# Designing a helical minibinder for a cyclic nucleotide-binding protein

The target is a cyclic nucleotide-binding protein from Tepidicaulis, possibly a single domain of it.

Target sequence: MTVERDIEVLRRTALFARVDPVRLEVLAFTAAHRRFETGALVIERGQLLEGAFVVLEGSAVMLGEDGEGRPMASRLDRGDIIGETALLKPVPAKANVRAGEALELMEISRALFARLAEEFPELALGVAAAAADRLEGLSGALRGLLKENKEKEQGRV

The site is largely helical, with exposed leucines and alanines bordered by charged residues and a few strand and loop positions. The binder, 63 residues long, meets it with two helices.

Starting binder sequence: MKKKKKKTPLDILREILKPKVKEFRKDLKEFKKDLRKKGKKNFPSKEEREEVDYYEEEIQEFE

Nothing here is measured: every structure and every effect is a computed prediction. Each variant is built on the best design so far, the baseline, and compared with it.

## 1. Asp27→Met

Binder Asp27, in the first helix, lies against the target's Leu142 and forms a salt bridge with its Arg143. Weaker or stronger: the binder with Asp27→Met?

Prediction: Neither, so the baseline stays. Methionine keeps both neighbours and also reaches target Ser139 and Leu146, but the salt bridges from binder positions 23 and 27 to Arg143 disappear. Extra packing may roughly pay for the lost charge pairs.

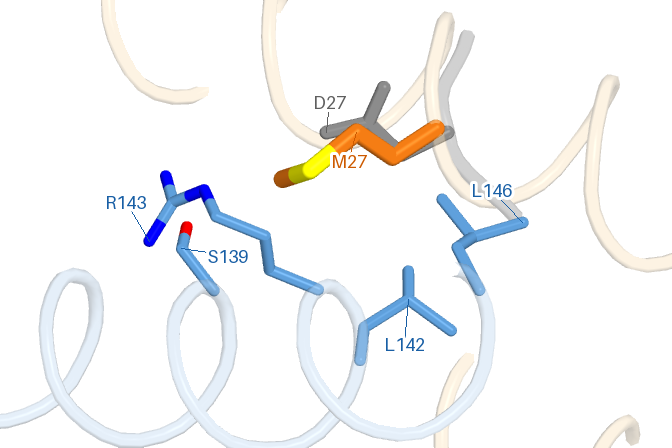
Asp27→Met beside target Ser139, Leu142, Arg143 and Leu146, with the old side chain gray, the new one orange and the target's residues blue. Throughout, dashed lines are the polar contacts of just the one model drawn; some don't hold up in repeat predictions, and the text doesn't count them.

## 2. Leu17→Tyr/Glu58→Ile

Binder Leu17 rests on target Ala131 and Ala132. Glu58, in the binder's second helix, pairs with target Lys94 and Arg134 and touches Leu138. Is Leu17→Tyr/Glu58→Ile something I'd regret ordering, binding-wise?

Prediction: Probably; binding gets much worse, and no reliable complex emerges. Tyrosine may be too bulky for the alanine patch, and isoleucine cannot form salt bridges. Either change could be responsible.

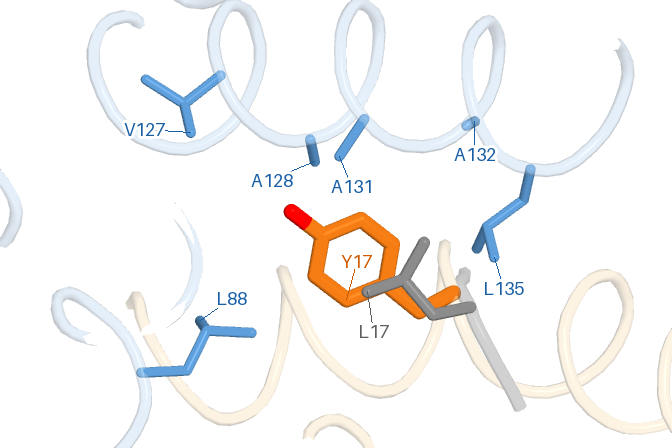
Leu17→Tyr near target Ala128, Ala131, Ala132 and Leu135.

## 3. Tyr55→Ser

Tyr55, in the binder's second helix, covers target Leu142 and Leu145. Would you kindly tell me whether the Tyr55→Ser variant is a gain or a loss for binding?

Prediction: Seemingly a large loss, with the binder no longer placed convincingly. Since this is the only change, position 55 evidently matters. A small polar serine probably leaves the target's leucines uncovered.

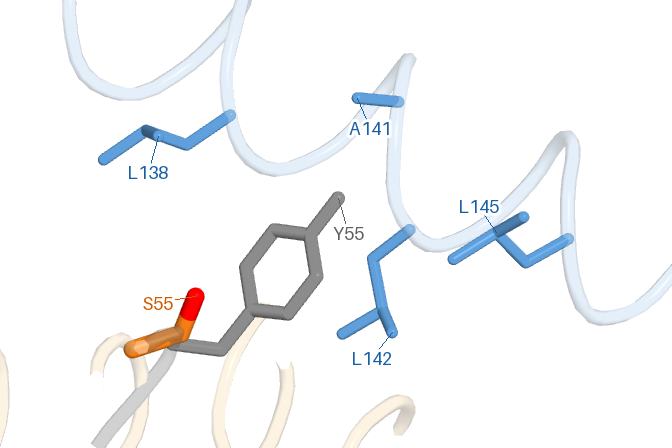
Tyr55→Ser, laid onto the earlier design's pose, with target Leu138, Ala141, Leu142 and Leu145.

## 4. Glu57→Ile/Glu61→Tyr

Binder Glu57 only grazes target Lys94, while Glu61 hydrogen-bonds to target Thr85 and pairs with Lys94 and Arg134. Does Glu57→Ile/Glu61→Tyr make this a weaker binder?

Prediction: Yes, weaker. The binder repositions, with Ile57 meeting target Met72 and Tyr61 meeting target Met62, Gly83 and Thr85. Binder Glu58 also loses its hold on target Lys94 and Leu138. The new contacts apparently do not repay the rearrangement, which either change might cause.

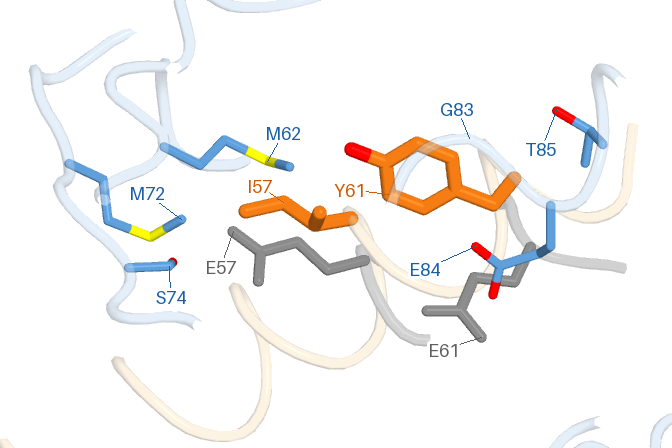
Glu57→Ile/Glu61→Tyr, with the old binder laid onto the new pose, near target Met62, Met72, Gly83 and Thr85.

## 5. Leu17→Phe/Phe62→Glu

Binder Leu17 sits on the target's alanine pair, and binder Phe62 nestles among target Thr85, Ala131, Arg134 and Leu135. Weaker or stronger: the binder with Leu17→Phe/Phe62→Glu?

Prediction: Far weaker, with no dependable binding arrangement. A ring at 17 may crowd the target helix, and a charge at 62 would be costly to bury in mostly nonpolar surroundings. The two effects cannot be separated.

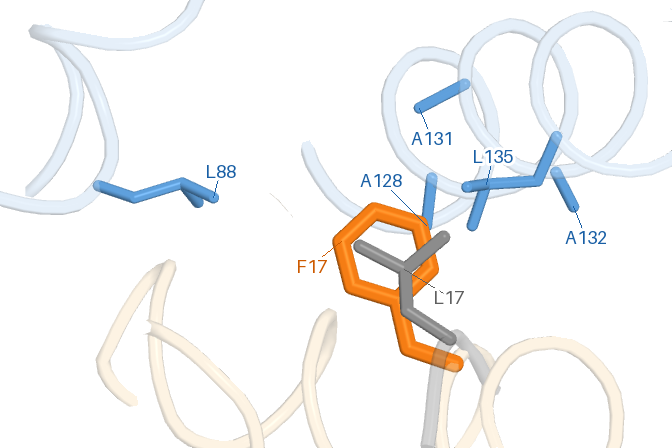
Leu17→Phe near target Leu88, Ala131, Ala132 and Leu135.

## 6. Phe24→Trp

Phe24, in the binder's first helix, presses against target Leu138, Ser139 and Leu142. Is Phe24→Trp something I'd regret ordering?

Prediction: Probably; binding drops sharply and the complex becomes uncertain. Tryptophan is still aromatic and largely hydrophobic, so the likely problem is that its double ring does not fit the space.

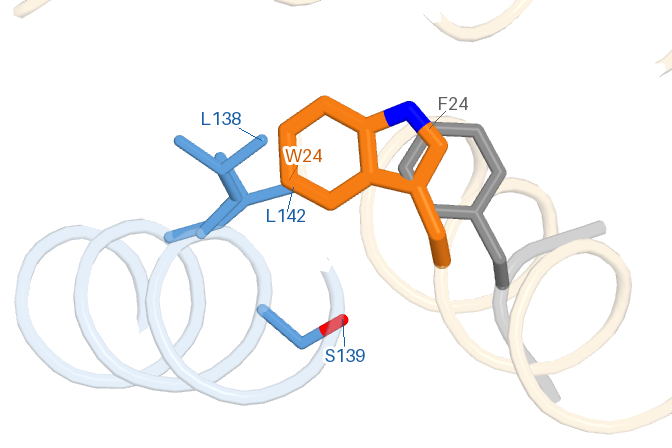
Phe24→Trp beside target Leu138, Ser139 and Leu142.

## 7. Phe24→Leu/Glu50→Trp

Binder Phe24 contacts target Leu138, Ser139 and Leu142, while Glu50, in the second helix, skims the target loop at Gly67 and Glu68. In your view, is Phe24→Leu/Glu50→Trp a gain or a loss for binding?

Prediction: Seemingly a gain, and it becomes the baseline. Leu24 keeps Leu138 and Ser139, and Trp50 lies against Gly67. Binder Leu17 now reaches target Leu135, though binder Tyr55 loses target Leu145. A smaller residue at 24 may let the helix settle closer, and tryptophan offers the loop a broad face, but neither change is tested alone.

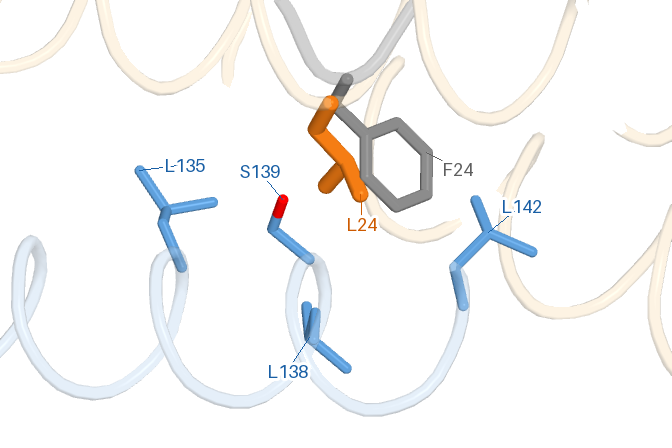
Phe24→Leu with target Leu135, Leu138, Ser139 and Leu142.

## 8. Lys20→Glu

Binder Lys20 stretches over target Ala132 and Leu135 to form a salt bridge with Glu136. Does Lys20→Glu make this a weaker binder?

Prediction: Yes, weaker. Glutamate still touches Ala132 and Leu135, but it brings a negative charge close to the target's Glu136. Repulsion between the two acids is the likely cost.

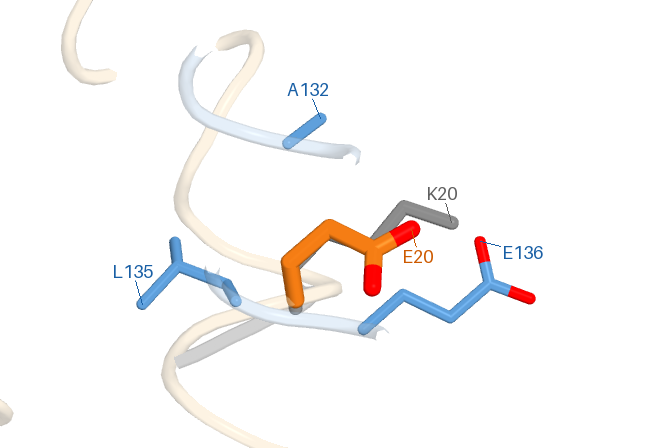
Lys20→Glu beside target Ala132, Leu135 and Glu136.

## 9. Val21→Gln/Glu61→Gln

Binder Val21 makes only glancing contact with target Leu135, and binder Glu61 bonds to target Thr85 and Lys94. Weaker or stronger: the binder with Val21→Gln/Glu61→Gln?

Prediction: Weaker. Gln21 stays at the margin, and Gln61 touches Thr85 without the hydrogen bond or salt bridge. Binder Trp50 also leaves target Gly67. These losses may contribute, but the blame cannot be fixed on position 61.

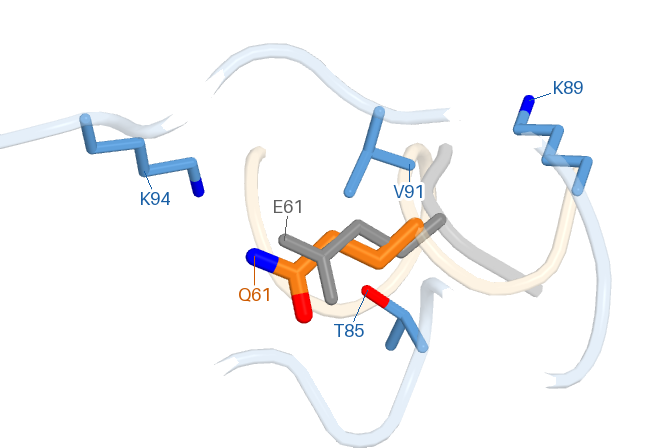
Glu61→Gln with target Thr85, Lys89, Val91 and Lys94.

## 10. Lys20→Tyr

The baseline still has Lys20, which crosses target Ala132 and Leu135 and pairs with Glu136. Is Lys20→Tyr something I'd regret ordering, binding-wise?

Prediction: No, it improves binding, and this variant is the new baseline. Tyrosine touches the same three target residues without a salt bridge, so a positive charge is not required. Its ring probably covers the nonpolar patch better, while avoiding the repulsion that glutamate brings.

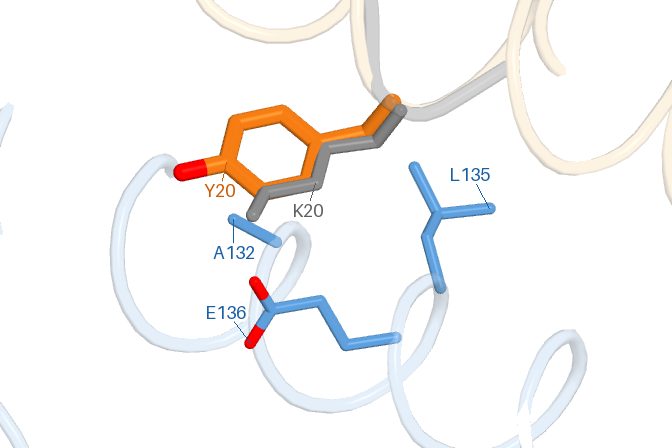
Lys20→Tyr beside target Ala132, Leu135 and Glu136.

## 11. Glu30→Asp/Glu58→Asp

Binder Glu30 leans on target Leu146, and binder Glu58 bridges target Lys94 and Arg134 while touching Leu138. Would you call Glu30→Asp/Glu58→Asp a gain or a loss for binding?

Prediction: Seemingly a large loss. Asp30 hardly reaches Leu146, and Asp58 keeps Lys94 but trades Arg134 and Leu138 for Thr85. The binder moves, losing target contacts at its Leu17, Trp50 and Tyr55. Both changes preserve charge, so reach probably matters at one or both positions.

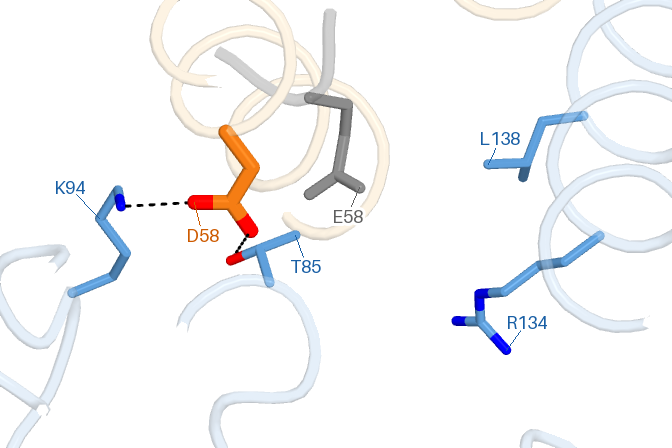
Glu58→Asp among target Thr85, Lys94, Arg134 and Leu138.

## 12. Leu13→Ile/Glu61→Gly

Binder Leu13 fits among target Leu88, Phe113, Val127 and Ala128. Binder Glu61 engages target Thr85, Val91 and Lys94. Does Leu13→Ile/Glu61→Gly make this a weaker binder?

Prediction: No, binding is about unchanged, and the baseline stays. Ile13 exchanges Val127 for Ala124, while Gly61 gives up the hydrogen bond and salt bridge. Either Glu61 matters less than its contacts suggest, or isoleucine offsets its loss.

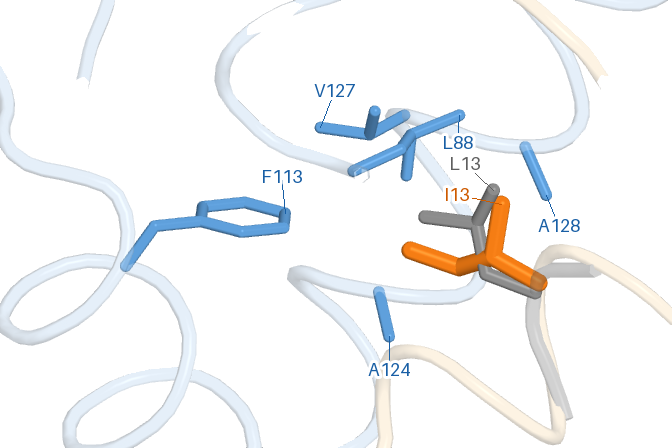
Leu13→Ile among target Leu88, Phe113, Ala124, Val127 and Ala128.

## 13. Leu10→Met/Tyr55→Glu

Binder Leu10 touches target Arg110, Phe113 and Ala114, and binder Tyr55 now covers target Leu138 and Leu142. Weaker or stronger: the binder with Leu10→Met/Tyr55→Glu?

Prediction: Much weaker. Met10 swaps Arg110 for Leu88, Glu55 finds no lasting partner, and the binder slides into a different position. Given the serine result, losing the ring at 55 is the likelier cause, although methionine may contribute.

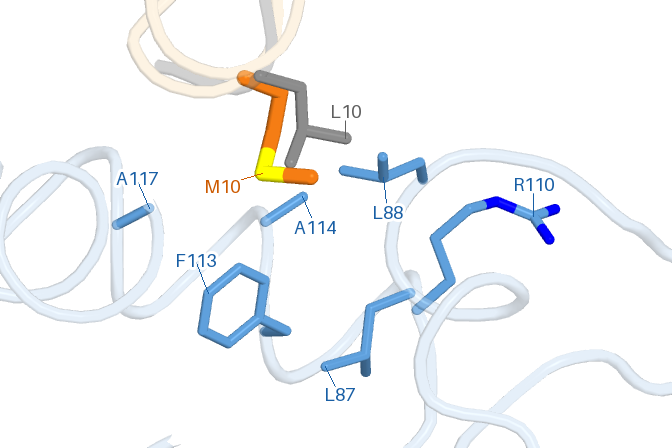
Leu10→Met near target Leu88, Arg110, Phe113 and Ala114.

## 14. Lys46→Thr/Phe62→His

Binder Lys46 brushes target Gly67 and Glu68, while binder Phe62 sits against target Thr85, Leu88 and Leu135. Would I regret ordering Lys46→Thr/Phe62→His?

Prediction: Probably; binding gets far worse. The binder settles differently, with Thr46 touching target Gly64 and hydrogen-bonding to the backbone of Glu65. His62 holds no consistent contact. Histidine may be too polar for this spot, though the threonine could also drive the move.

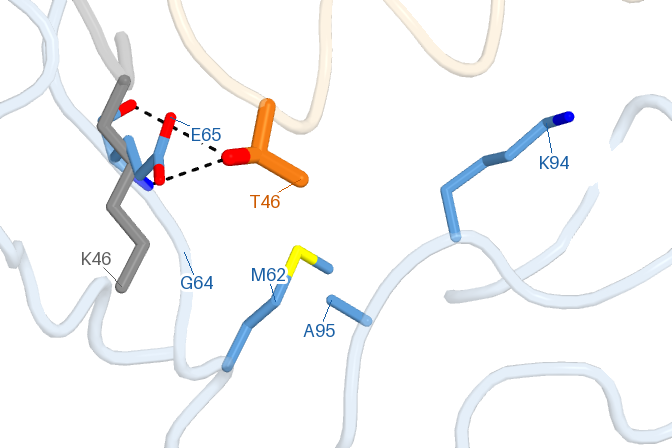
Lys46→Thr, with the old binder laid onto the new pose, near target Met62, Gly64 and Glu65.

## 15. Leu13→Ile/Phe62→Tyr

Binder Leu13 occupies the patch around target Phe113 and Ala128, and binder Phe62 meets target Thr85, Leu88 and Leu135. Would you kindly tell me whether Leu13→Ile/Phe62→Tyr is a gain or a loss for binding?

Prediction: Seemingly a gain, and both changes enter the baseline. Ile13 again trades Val127 for Ala124, and Tyr62 keeps Thr85 and Leu135 but leaves Leu88. The contacts do not explain the improvement, and neither change can claim it alone.

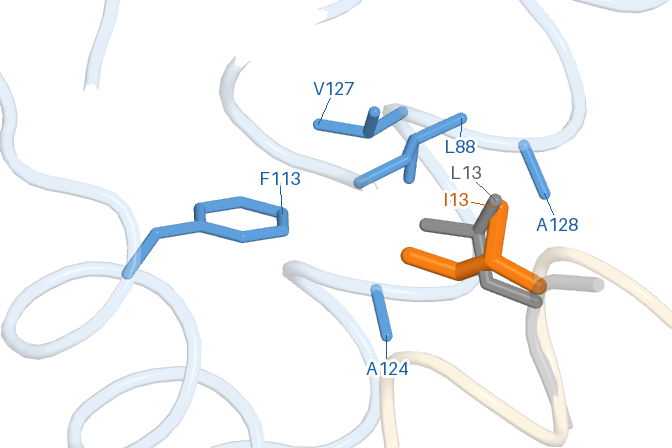
Leu13→Ile with target Leu88, Phe113, Ala124, Val127 and Ala128.

## 16. Glu48→Gln

Glu48, in the binder's second helix, only just reaches target Asn149. Does Glu48→Gln make this a weaker binder?

Prediction: No, binding is essentially unchanged, and the change is not kept. Gln48 has no regular target partner, and a new salt bridge between binder Lys38 and target Glu153 brings no clear benefit. Position 48 seems too peripheral to matter much.

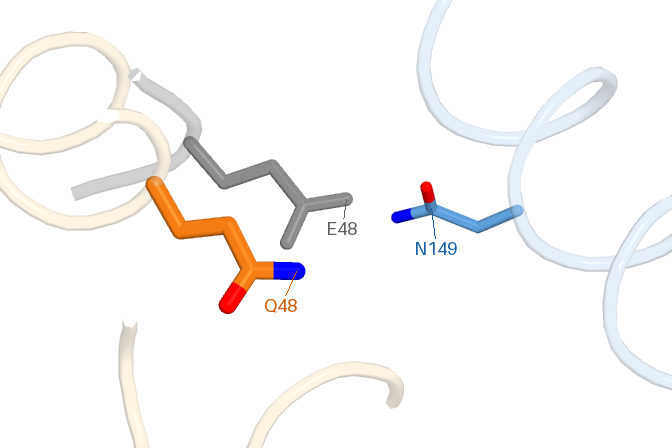
Glu48→Gln near target Asn149.

## 17. Tyr55→Phe/Tyr62→Met

Binder Tyr55 covers target Leu138 and Leu142, and binder Tyr62 touches target Thr85 and Leu135. Weaker or stronger: the binder with Tyr55→Phe/Tyr62→Met?

Prediction: Far weaker. Phe55 keeps both leucines, but Met62 contacts only target Leu88, and binder Glu63 loses a backbone hydrogen bond to target Lys89. This points toward the missing ring at 62, without excluding a role for the hydroxyl at 55.

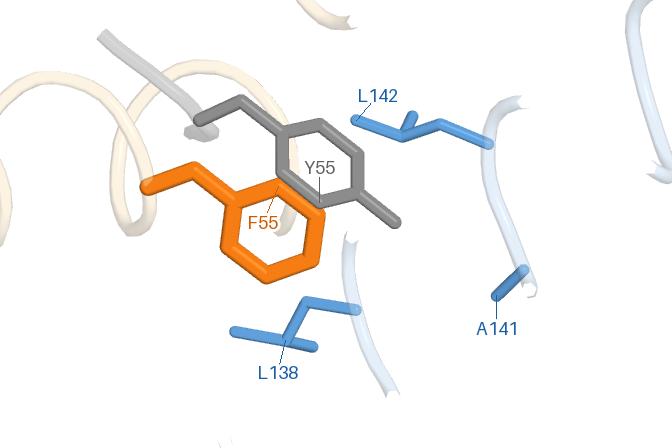
Tyr55→Phe beside target Leu138, Ala141 and Leu142.

## 18. Ile16→Tyr/Tyr54→Phe

Binder Ile16 rests on target Ala128, and binder Tyr54 hydrogen-bonds to target Arg134. Is Ile16→Tyr/Tyr54→Phe something I'd regret ordering?

Prediction: Not really; binding stays about the same, as does the baseline. Tyr16 keeps Ala128, and Phe54 trades the hydrogen bond for contact with target Leu138. Both positions may be tolerant, or their effects may cancel.

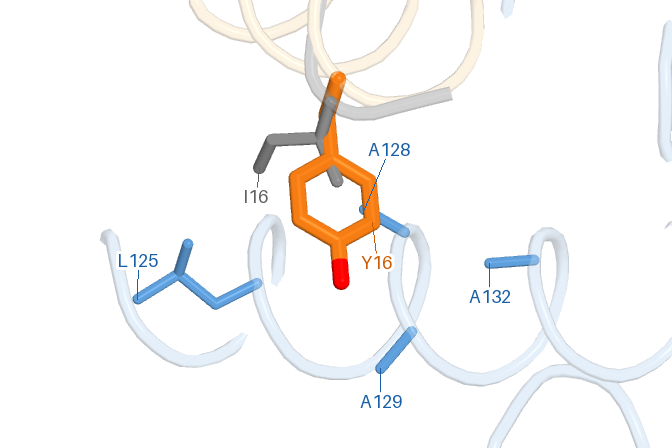
Ile16→Tyr near target Leu125, Ala128, Ala129 and Ala132.

## The best design

Variant 15 is the best overall, carrying Leu13→Ile/Lys20→Tyr/Phe24→Leu/Glu50→Trp/Phe62→Tyr. It is predicted to bind far better than the starting design, and its interface is modelled with confidence.

Final binder sequence: MKKKKKKTPLDIIREILKPYVKELRKDLKEFKKDLRKKGKKNFPSKEERWEVDYYEEEIQEYE

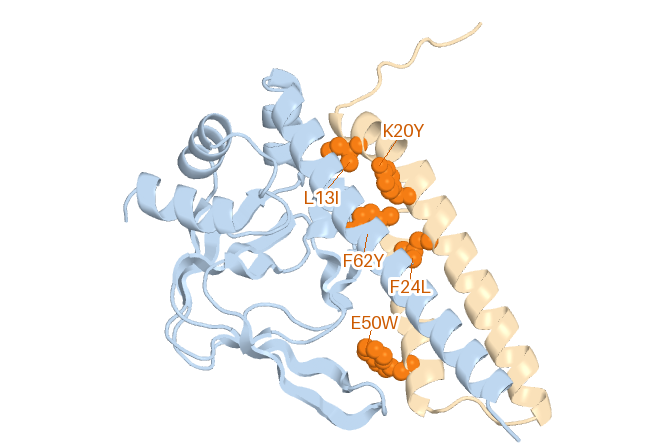
The whole final complex, with the target pale blue, the binder pale orange and the side chains that differ from the start as orange spheres.

## What does this target want from a binder?

The predictions favor a hydrophobic stripe along the binder's first helix. Leu10 and Ile13 meet the patch around target Phe113, while Leu17, Tyr20 and Leu24 follow the target helix from Ala131 to Ser139. Binder Leu28 and Phe31, never varied, continue over target Leu142. Tyrosine at 20 is the one improvement traced to a single change, and medium-sized aliphatic residues appear to suit 13, 17 and 24.

On the second helix, they favor tyrosine at 55 and tyrosine or phenylalanine at 62, both against target leucines. Glutamate at 58 has the reach to pair with target Lys94 and Arg134. Tryptophan at 50 fits against the target's Gly67 loop, though its own contribution is unresolved. Binder positions 27 and 48 look more forgiving, and the need for glutamate at 61 is uncertain.

The clearest things to avoid are tryptophan at 24, serine at 55 and a negative charge at 20, next to target Glu136. On the less direct evidence of paired changes, the predictions also disfavor rings at 17, glutamate at 55, shorter acids at 30 and 58, and glutamate, histidine or methionine at 62.